# Fitting a minibinder to a streptococcal phage integrase domain

How can a small protein cover an oily surface while also accommodating the positive charges nearby? That is the problem posed by this site on a phage integrase N-terminal SAM-like domain-containing protein from Streptococcus, where helices bearing leucine, isoleucine and aromatic side chains accompany a region rich in lysine and arginine.

Target sequence: MGSIKSIPSLLKRVGGSLTIICNYFRKECIMPRKRNSLKHDLFIAASKNITNNRTRTSYKRAITRFTKWAKEHNIKKKSDITEEVIQLYQLDLNDDPKQYSVATIHTYLAPICKAVDINMNID

Starting binder, 87 residues: SDAEIARLFARLVAKVDEPDPDSDDVADLALRLVDAISRETGASPSVRRRGRRRIQRAADDGQPVDVIMSYFRDFFFAVLDELLARQ

The predicted pose of the binder on its target:
């Protein structure tokens, strides 16, 4: 207790990297917690009863691609995702230079449709 | 080592400051930092394991990068608390 009572005194005795990290978080000490991301909301909704790791990984990949596209189109909330939005996204998938197969396109679309409870006939 | 921790932390901060940071990349850097800091400081296995679990779960659940950084911060100060207790 005597000579070392505080974080500054401790930092004199440890490596400089810990001082850097400590100073970073002191400067940023309280950041308002942001609401859940669109990616998070979609993933929770799509994977609600899914325990299979391969399926969860596939859903995460599909949702990640969609949310990157959604950001570019100013779609910020799960409630903003309408049937028209999904149709526009399907056009983006169809136009992808990788020329995805029909099966791959279904793999990308199915988790999104499930997450927002929209039943689309994908031809 | 101390240099490794500094390099990893610089990379973590840079990734977080990107316009649209990938939470999986942030989590990977944070997990590497948890391990490196634990080795350098001798952090207890329980502190290391809790830090790793919280960060990994946040990434698996698609949580925002701010949540991952908050969990890394919690780990970091838990390590400092242990170091203070040893003095």
């Amino acid at each position: 207790m005597g000579s070392i009572k505080s974080i500054p005194s401790l930092l004199k005795r440890v490596g400089g990297s810990l001082t850097i990290i400590c100073n970073y978080f002191r400067k940023e000490c309280i950041m308002p917690r942001k609401r859940n991301s669109l990616k998070h909301d979609l993933f929770i909704a799509a994977s609600k009863n899914i325990t299979n790791n391969r399926t969860r990984t596939s859903y995460k990949r599909a949702i990640t691609r969609f949310t990157k596209w959604a950001k570019e189109h100013n779609i910020k909330k799960k409630s903003d995702i309408t049937e028209e939005v999904i149709q526009l996204y399907q056009l983006d998938l169809n136009d992808d230079p990788k020329q995805y197969s029909v099966a791959t396109i279904h793999t990308y679309l199915a988790p999104i449709c499930k997450a927002v409870d929209i039943n689309m006939n994908i031809d | 080592s101390d240099a490794e921790i500094a390099r990893l932390f610089a990379r973590l901060v840079a990734k977080v400051d990107e316009p649209d940071p990938d939470s999986d990349d942030v989590a990977d850097l944070a997990l590497r930092l948890v391990d490196a800091i634990s080795r350098e400081t001798g952090a207890s296995p329980s502190v290391r394991r809790r830090g790793r679990r919280r960060i990994q779960r946040a990434a698996d659940d698609g949580q925002p990068v701010d949540v991952i950084m908050s969990y890394f911060r919690d780990f970091f100060f838990a390590v400092l608390d242990e170091l203070l207790a040893r003095q």

Every structure and effect described here comes from computation, and none has been measured. Each design makes one mutation in the binder and is compared with the running best.

## Design 1

Q: Does mutating glycine 62 to valine damage binding to the target?

A: It doesn't; predicted binding improves greatly. In its binder loop, Gly62 offers only a backbone hydrogen bond to target Ser37. Val62 nestles against target Lys39, His40, Phe43 and Lys60, with a backbone hydrogen bond to His40. It probably fills a hollow lined by rings and the oily stems of lysines. This becomes the running best.

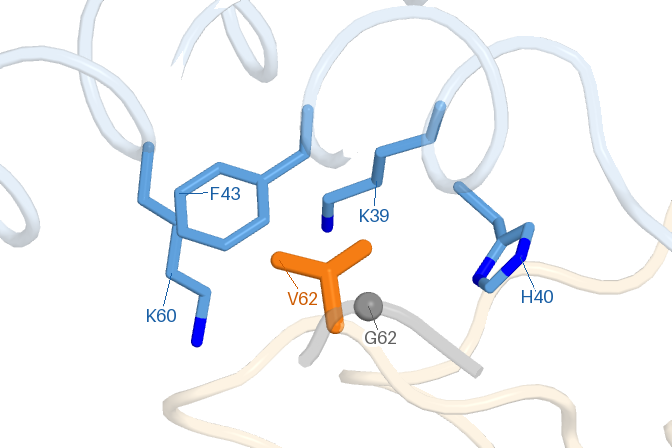
Glycine 62 (gray) to valine (orange), with target Lys39, His40, Phe43 and Lys60 in blue. In every panel, a dashed line is a polar contact in that particular model; only those that persist from model to model count as bonds in the text.

## Design 2

Q: Consider the aspartate 17 to glutamine variant: does binding drop?

A: No, it holds steady in the prediction. On helix 1, Asp17 grazes target Arg35, and Gln17 merely brushes target Lys34. So loosely engaged a charge seems dispensable. Asp17 stays.

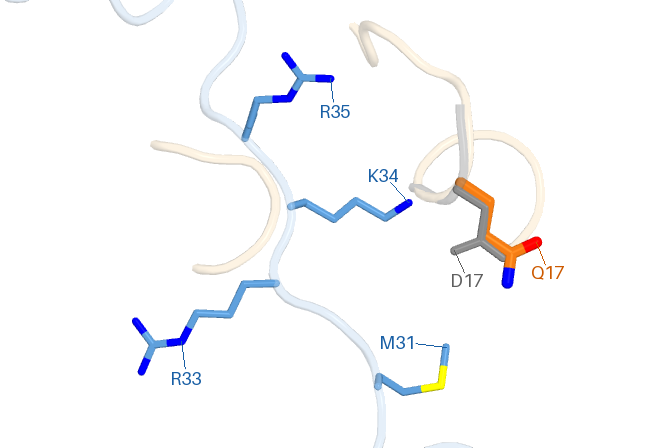
Aspartate 17 to glutamine, near target Arg33, Lys34 and Arg35.

## Design 3

Q: Does valine 65 to arginine strengthen the binder's hold?

A: No, modelled binding stays roughly where it was. Val65, on helix 4, hardly reaches target Arg35, whereas arginine hydrogen-bonds to that residue's backbone and lies against target Lys34. Binder Val62 loses its packing on target His40, however, so gains and losses may cancel. Val65 stays.

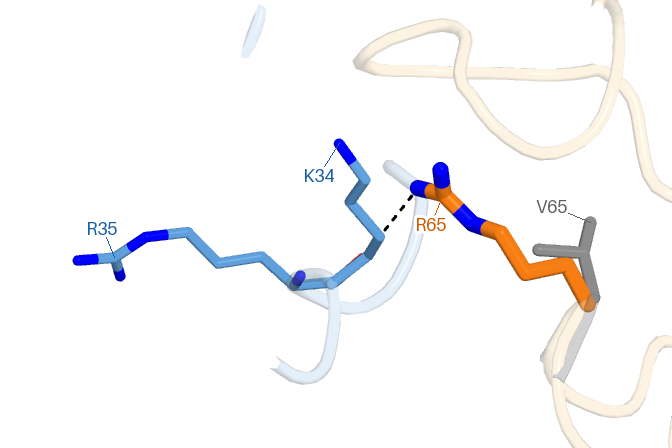
Valine 65 to arginine, beside target Lys34 and Arg35.

## Design 4

Q: Is isoleucine 5 to leucine harmful to binding?

A: It isn't; computed binding improves. Both side chains rest on target Ser17 from helix 1, so the contacts do not explain the gain. Leucine's greater readiness to form a helix may contribute. Leu5 joins Val62 in the running best.

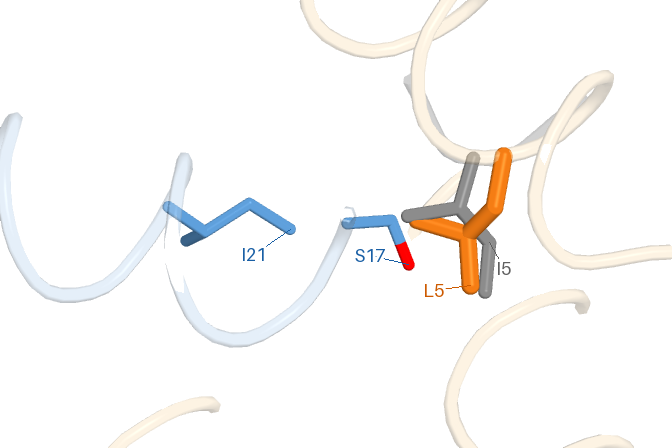
Isoleucine 5 to leucine, with target Ser17 and Ile21.

## Design 5

Q: Take the valine 62 to leucine variant: does binding fall?

A: Yes, it is predicted to fall sharply. Leucine still meets target Lys39, Phe43 and Lys60 but gives up both the packing and the backbone hydrogen bond with His40. Binder Ala59 also loses its backbone hydrogen bond to target Lys60. The longer side chain may push the loop out of place. Val62 stays.

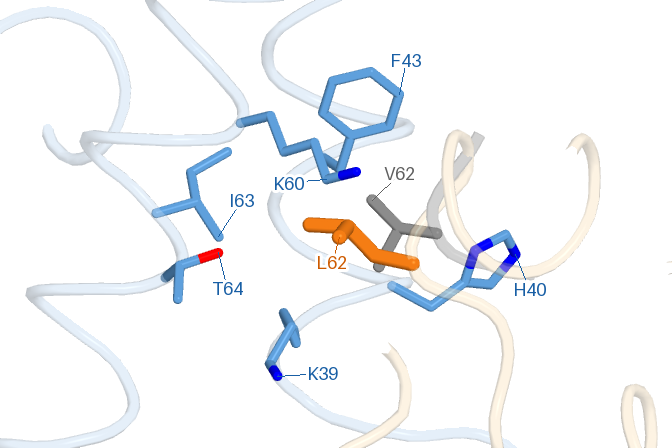
Valine 62 to leucine, among target Lys39, His40, Phe43 and Lys60.

## Design 6

Q: Does serine 23 to glutamate tighten the grip on the target?

A: Yes, it strengthens predicted binding. Ser23, on helix 2, only skims target Lys39. Glu23 hydrogen-bonds to target Ser37, and binder Asp20 gains a salt bridge with target Lys71. A longer, negative side chain plausibly suits these lysine-rich surroundings. Glu23 enters the running best.

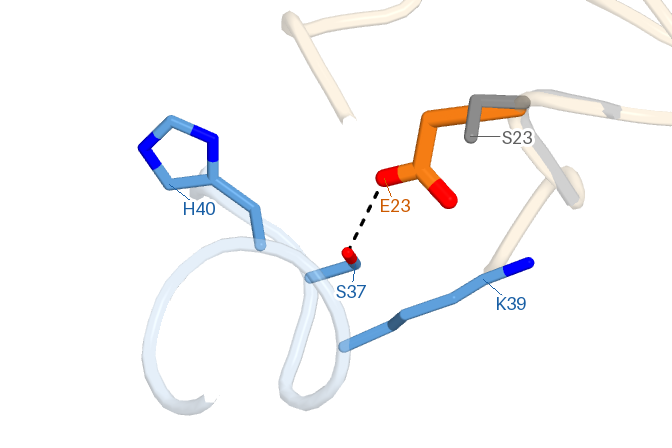
Serine 23 to glutamate, with target Ser37, Lys39 and His40.

## Design 7

Q: Does changing valine 62 to glycine damage binding?

A: It does; modelled binding suffers badly. Valine's packing and backbone hydrogen bond give way to glancing contact with target Ser37, Lys39 and His40, and binder Pro64 slips off His40. Glycine apparently leaves empty a space that valine fits and leucine overfills. Val62 stays.

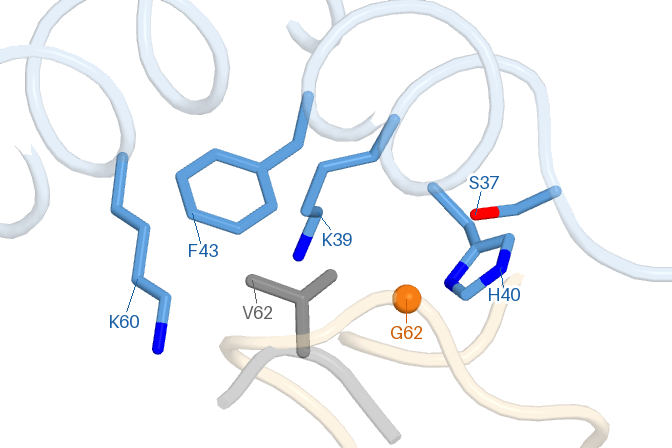
Valine 62 to glycine, with target Ser37, Lys39, His40, Phe43 and Lys60.

## Design 8

Q: With phenylalanine 9 changed to serine, does binding drop?

A: No, the prediction holds steady. From helix 1, Phe9 covers target Ile20, Ile21 and Tyr24, while serine reaches only the isoleucines. Binder Phe72 and Phe76 gain contacts with target Ile21 and Phe25 respectively, which may offset the missing ring and the loss of the binder Asp20 salt bridge. Phe9 stays.

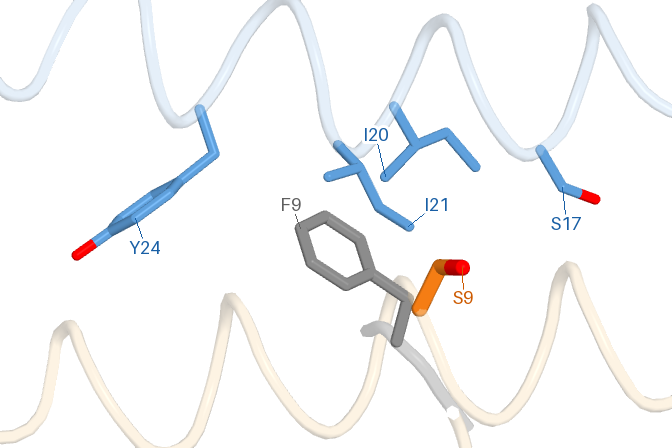
Phenylalanine 9 to serine, facing target Ile20, Ile21 and Tyr24.

## Design 9

Q: Does glutamate 18 to serine strengthen the binder's hold?

A: No, computed binding is about the same. Loop residue Glu18 scarcely meets target Lys34. With serine, binder residues 17 and 18 both make backbone hydrogen bonds to that lysine, perhaps too exposed to water to add much. Glu18 stays.

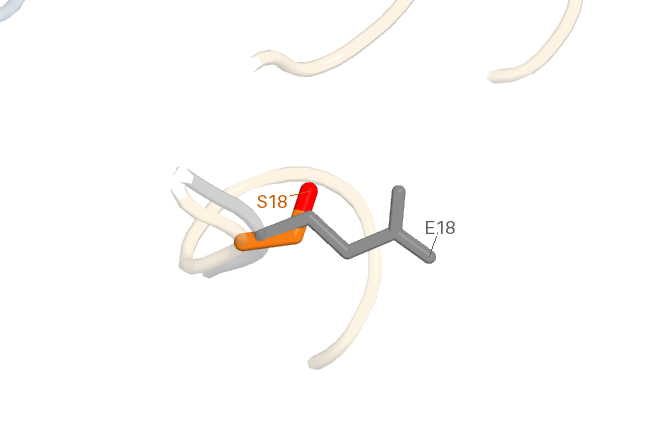
Glutamate 18 to serine, with no target residue close enough to draw.

## Design 10

Q: Does aspartate 61 to asparagine hurt binding?

A: It doesn't; predicted binding is stable. On helix 3, Asp61 forms a salt bridge with target Arg56, and asparagine replaces it with a hydrogen bond. A neutral partner seems sufficient for this arginine. Asp61 stays.

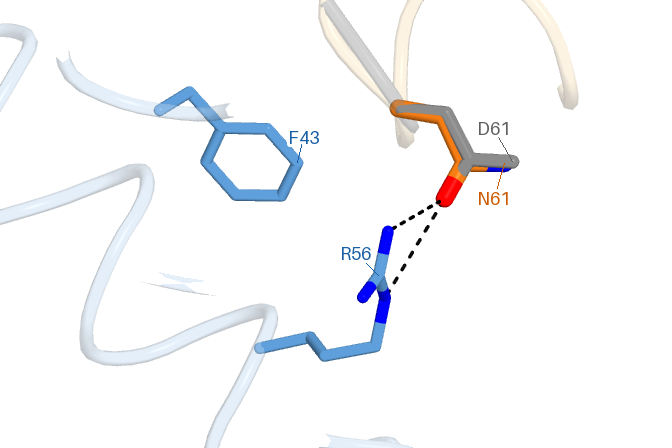
Aspartate 61 to asparagine, with target Phe43 and Arg56.

## Design 11

Q: Consider the threonine 41 to isoleucine variant: does binding decline?

A: No, it is expected to hold level. Thr41, on helix 2, is only just in reach of target Leu18, and isoleucine settles against it. The oily match may be offset by binder Leu5 and Leu80 losing contact with target Ser17 and Leu10 respectively. Thr41 stays.

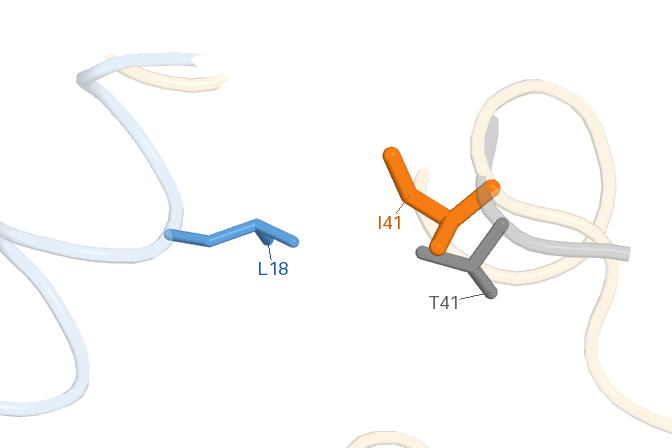
Threonine 41 to isoleucine, next to target Leu18.

## Design 12

Q: Does proline 21 to aspartate reinforce binding?

A: No, modelled binding gets weaker. Loop residue Pro21 leans on target Lys34, and aspartate keeps that contact while adding a salt bridge. The contacts alone do not account for the decline, but proline's rigid ring may hold the loop in a useful shape. Pro21 stays.

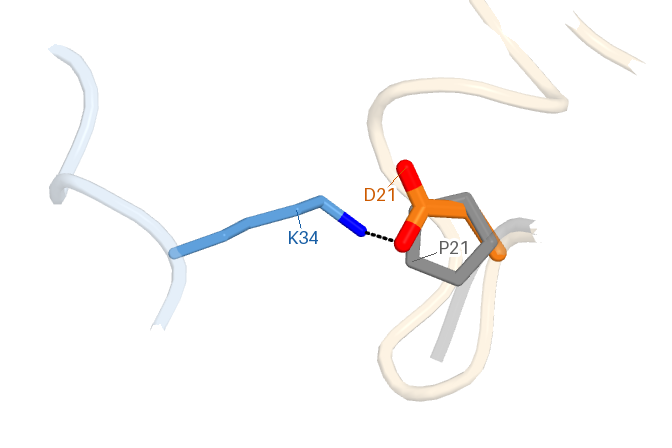
Proline 21 to aspartate, beside target Lys34.

## Design 13

Q: Is aspartate 81 to glutamate damaging to binding?

A: It isn't; computed binding is stable. Asp81, on helix 4, has no lasting contact with the target, and glutamate only grazes target Gly2 and Ser3. The extra length seems to find no real partner. Asp81 stays.

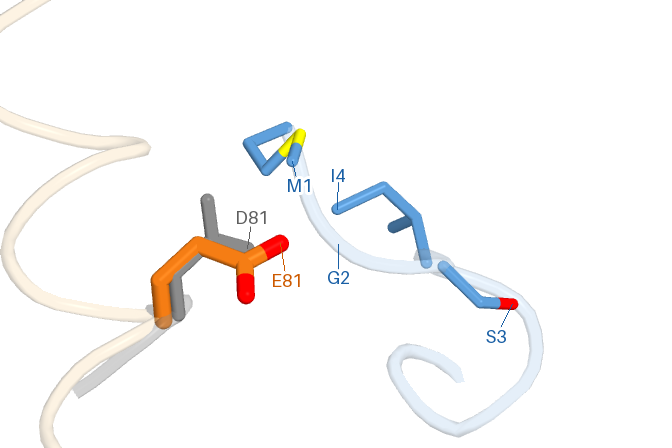
Aspartate 81 to glutamate, near target Met1, Gly2, Ser3 and Ile4.

## Design 14

Q: Take the leucine 84 to phenylalanine variant: does binding drop?

A: No, it holds steady in the model. Leu84, on helix 4, touches target Ser6 and Leu10, and phenylalanine keeps only Leu10. Binder Phe77 and Leu80 also shed some packing, so the ring seems tolerated without fitting any better. Leu84 stays.

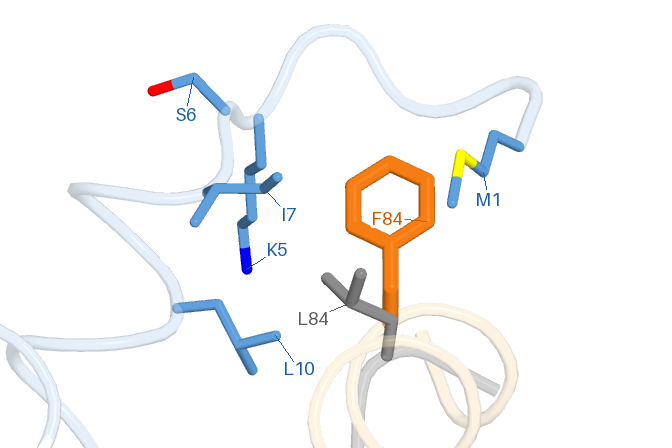
Leucine 84 to phenylalanine, with target Ser6, Ile7 and Leu10.

## Design 15

Q: Does glutamate 23 to glutamine strengthen the binder's hold?

A: No, predicted binding weakens. Glutamine preserves the hydrogen bond to target Ser37, but binder Asp20 loses its salt bridge with target Lys71. Since neutral serine and glutamine both trail glutamate, the negative charge probably matters more than the hydrogen bond alone. Glu23 stays.

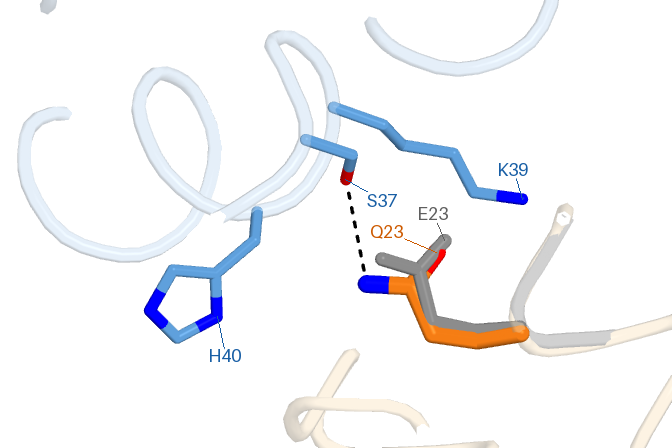
Glutamate 23 to glutamine, with target Ser37, Lys39 and His40.

## Design 16

Q: Does glutamine 87 to leucine impair binding?

A: It doesn't; modelled binding is essentially unchanged. At the binder's tail, Gln87 lies against target Arg13 and hydrogen-bonds to it. Leucine keeps only the packing, suggesting that this bond contributes little. Gln87 stays.

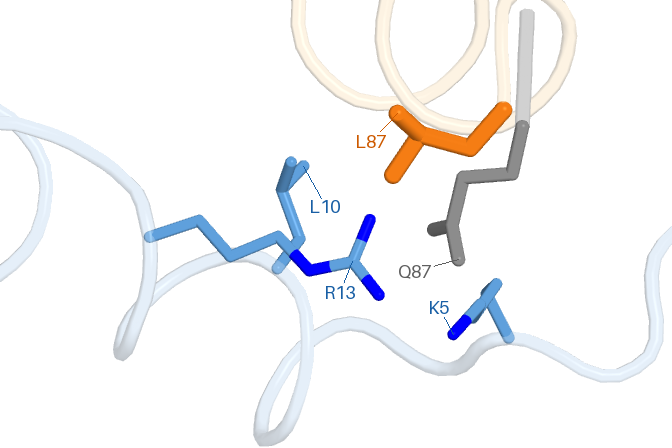
Glutamine 87 to leucine, with target Lys5, Leu10 and Arg13.

## Design 17

Q: With leucine 83 changed to methionine, does binding fall?

A: No, computed binding holds steady. Leu83, on helix 4, rests on target Leu10, and flexible methionine reaches target Leu18 as well. Binder Leu80 comes off Leu10, so the oily packing appears mostly to be redistributed. Leu83 stays.

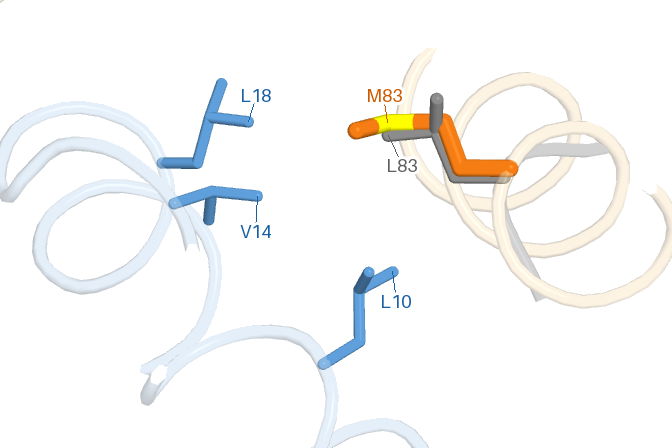
Leucine 83 to methionine, facing target Leu10, Val14 and Leu18.

## Design 18

Q: Does phenylalanine 77 to tyrosine firm up binding?

A: No, predicted binding stays about where it was. Phe77, on helix 4, sits against target Ile7, Cys22 and Phe25, whereas tyrosine only brushes the last two. The contacts do not explain why this looser fit costs so little. Phe77 stays.

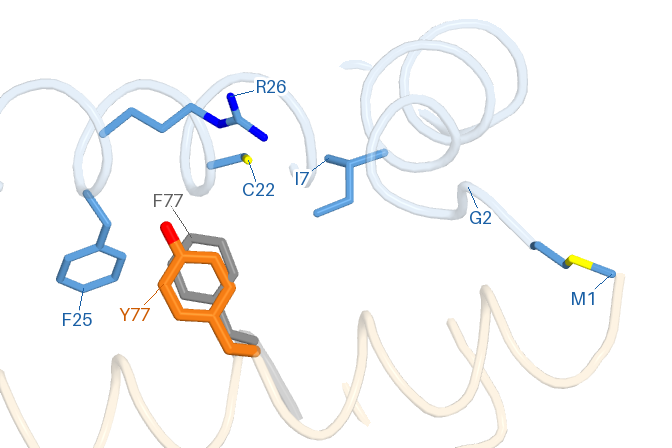
Phenylalanine 77 to tyrosine, with target Ile7, Cys22 and Phe25.

## Design 19

Q: Does proline 64 to tyrosine damage binding?

A: It doesn't; modelled binding is stable. Loop residue Pro64 touches target His40, and tyrosine extends to target Arg35 too. Binder Asp20 and Glu23 lose their bonds to target Lys71 and Ser37 respectively, possibly cancelling the benefit. Pro64 stays.

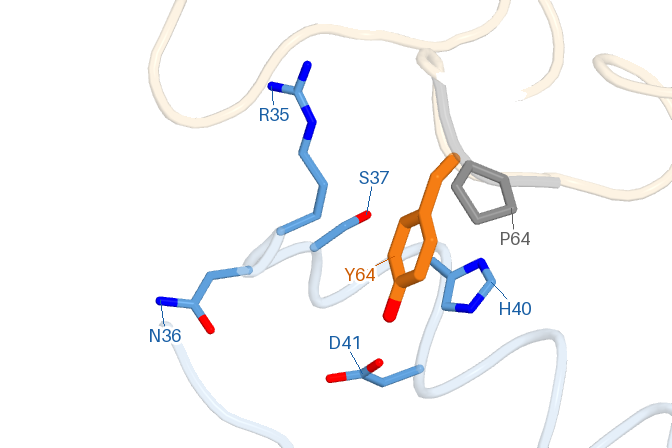
Proline 64 to tyrosine, near target Arg35, Ser37 and His40.

## What this target wants from a binder

The overall best is design 6, which carries glycine 62 to valine, isoleucine 5 to leucine and serine 23 to glutamate. It is predicted to bind far better than the starting binder, with a confidently modelled interface.

Final sequence: SDAELARLFARLVAKVDEPDPDEDDVADLALRLVDAISRETGASPSVRRRGRRRIQRAADDVQPVDVIMSYFRDFFFAVLDELLARQ

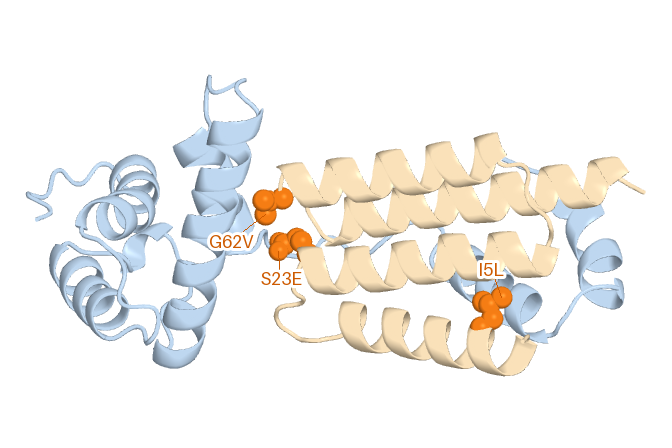
The final complex, with the target pale blue, the binder pale orange and the mutated side chains as orange spheres.

Above all, the predictions favor a compact, branched valine at binder position 62, against target Lys39, His40, Phe43 and Lys60. They also favor leucine at position 5, proline at 21 and a negative glutamate at 23. Binder Asp20, Asp22 and Asp24 pair with target lysines in the final model, though their contributions are untested.

The oily part of the target, including Ile7, Leu10, Leu18, Ile21, Cys22 and Phe25, is covered by binder Met69, Phe72, Phe76, Phe77, Leu80, Leu83 and Leu84. The substitutions tried at 77, 83 and 84 are tolerated without predicted gain, as is losing the ring at position 9.

The predictions argue against emptying or enlarging position 62, neutralizing position 23, or trading Pro21 for aspartate to gain a salt bridge. Extra contacts at the margins bring no computed advantage here; fit at position 62 and a well-placed charge appear to count for more.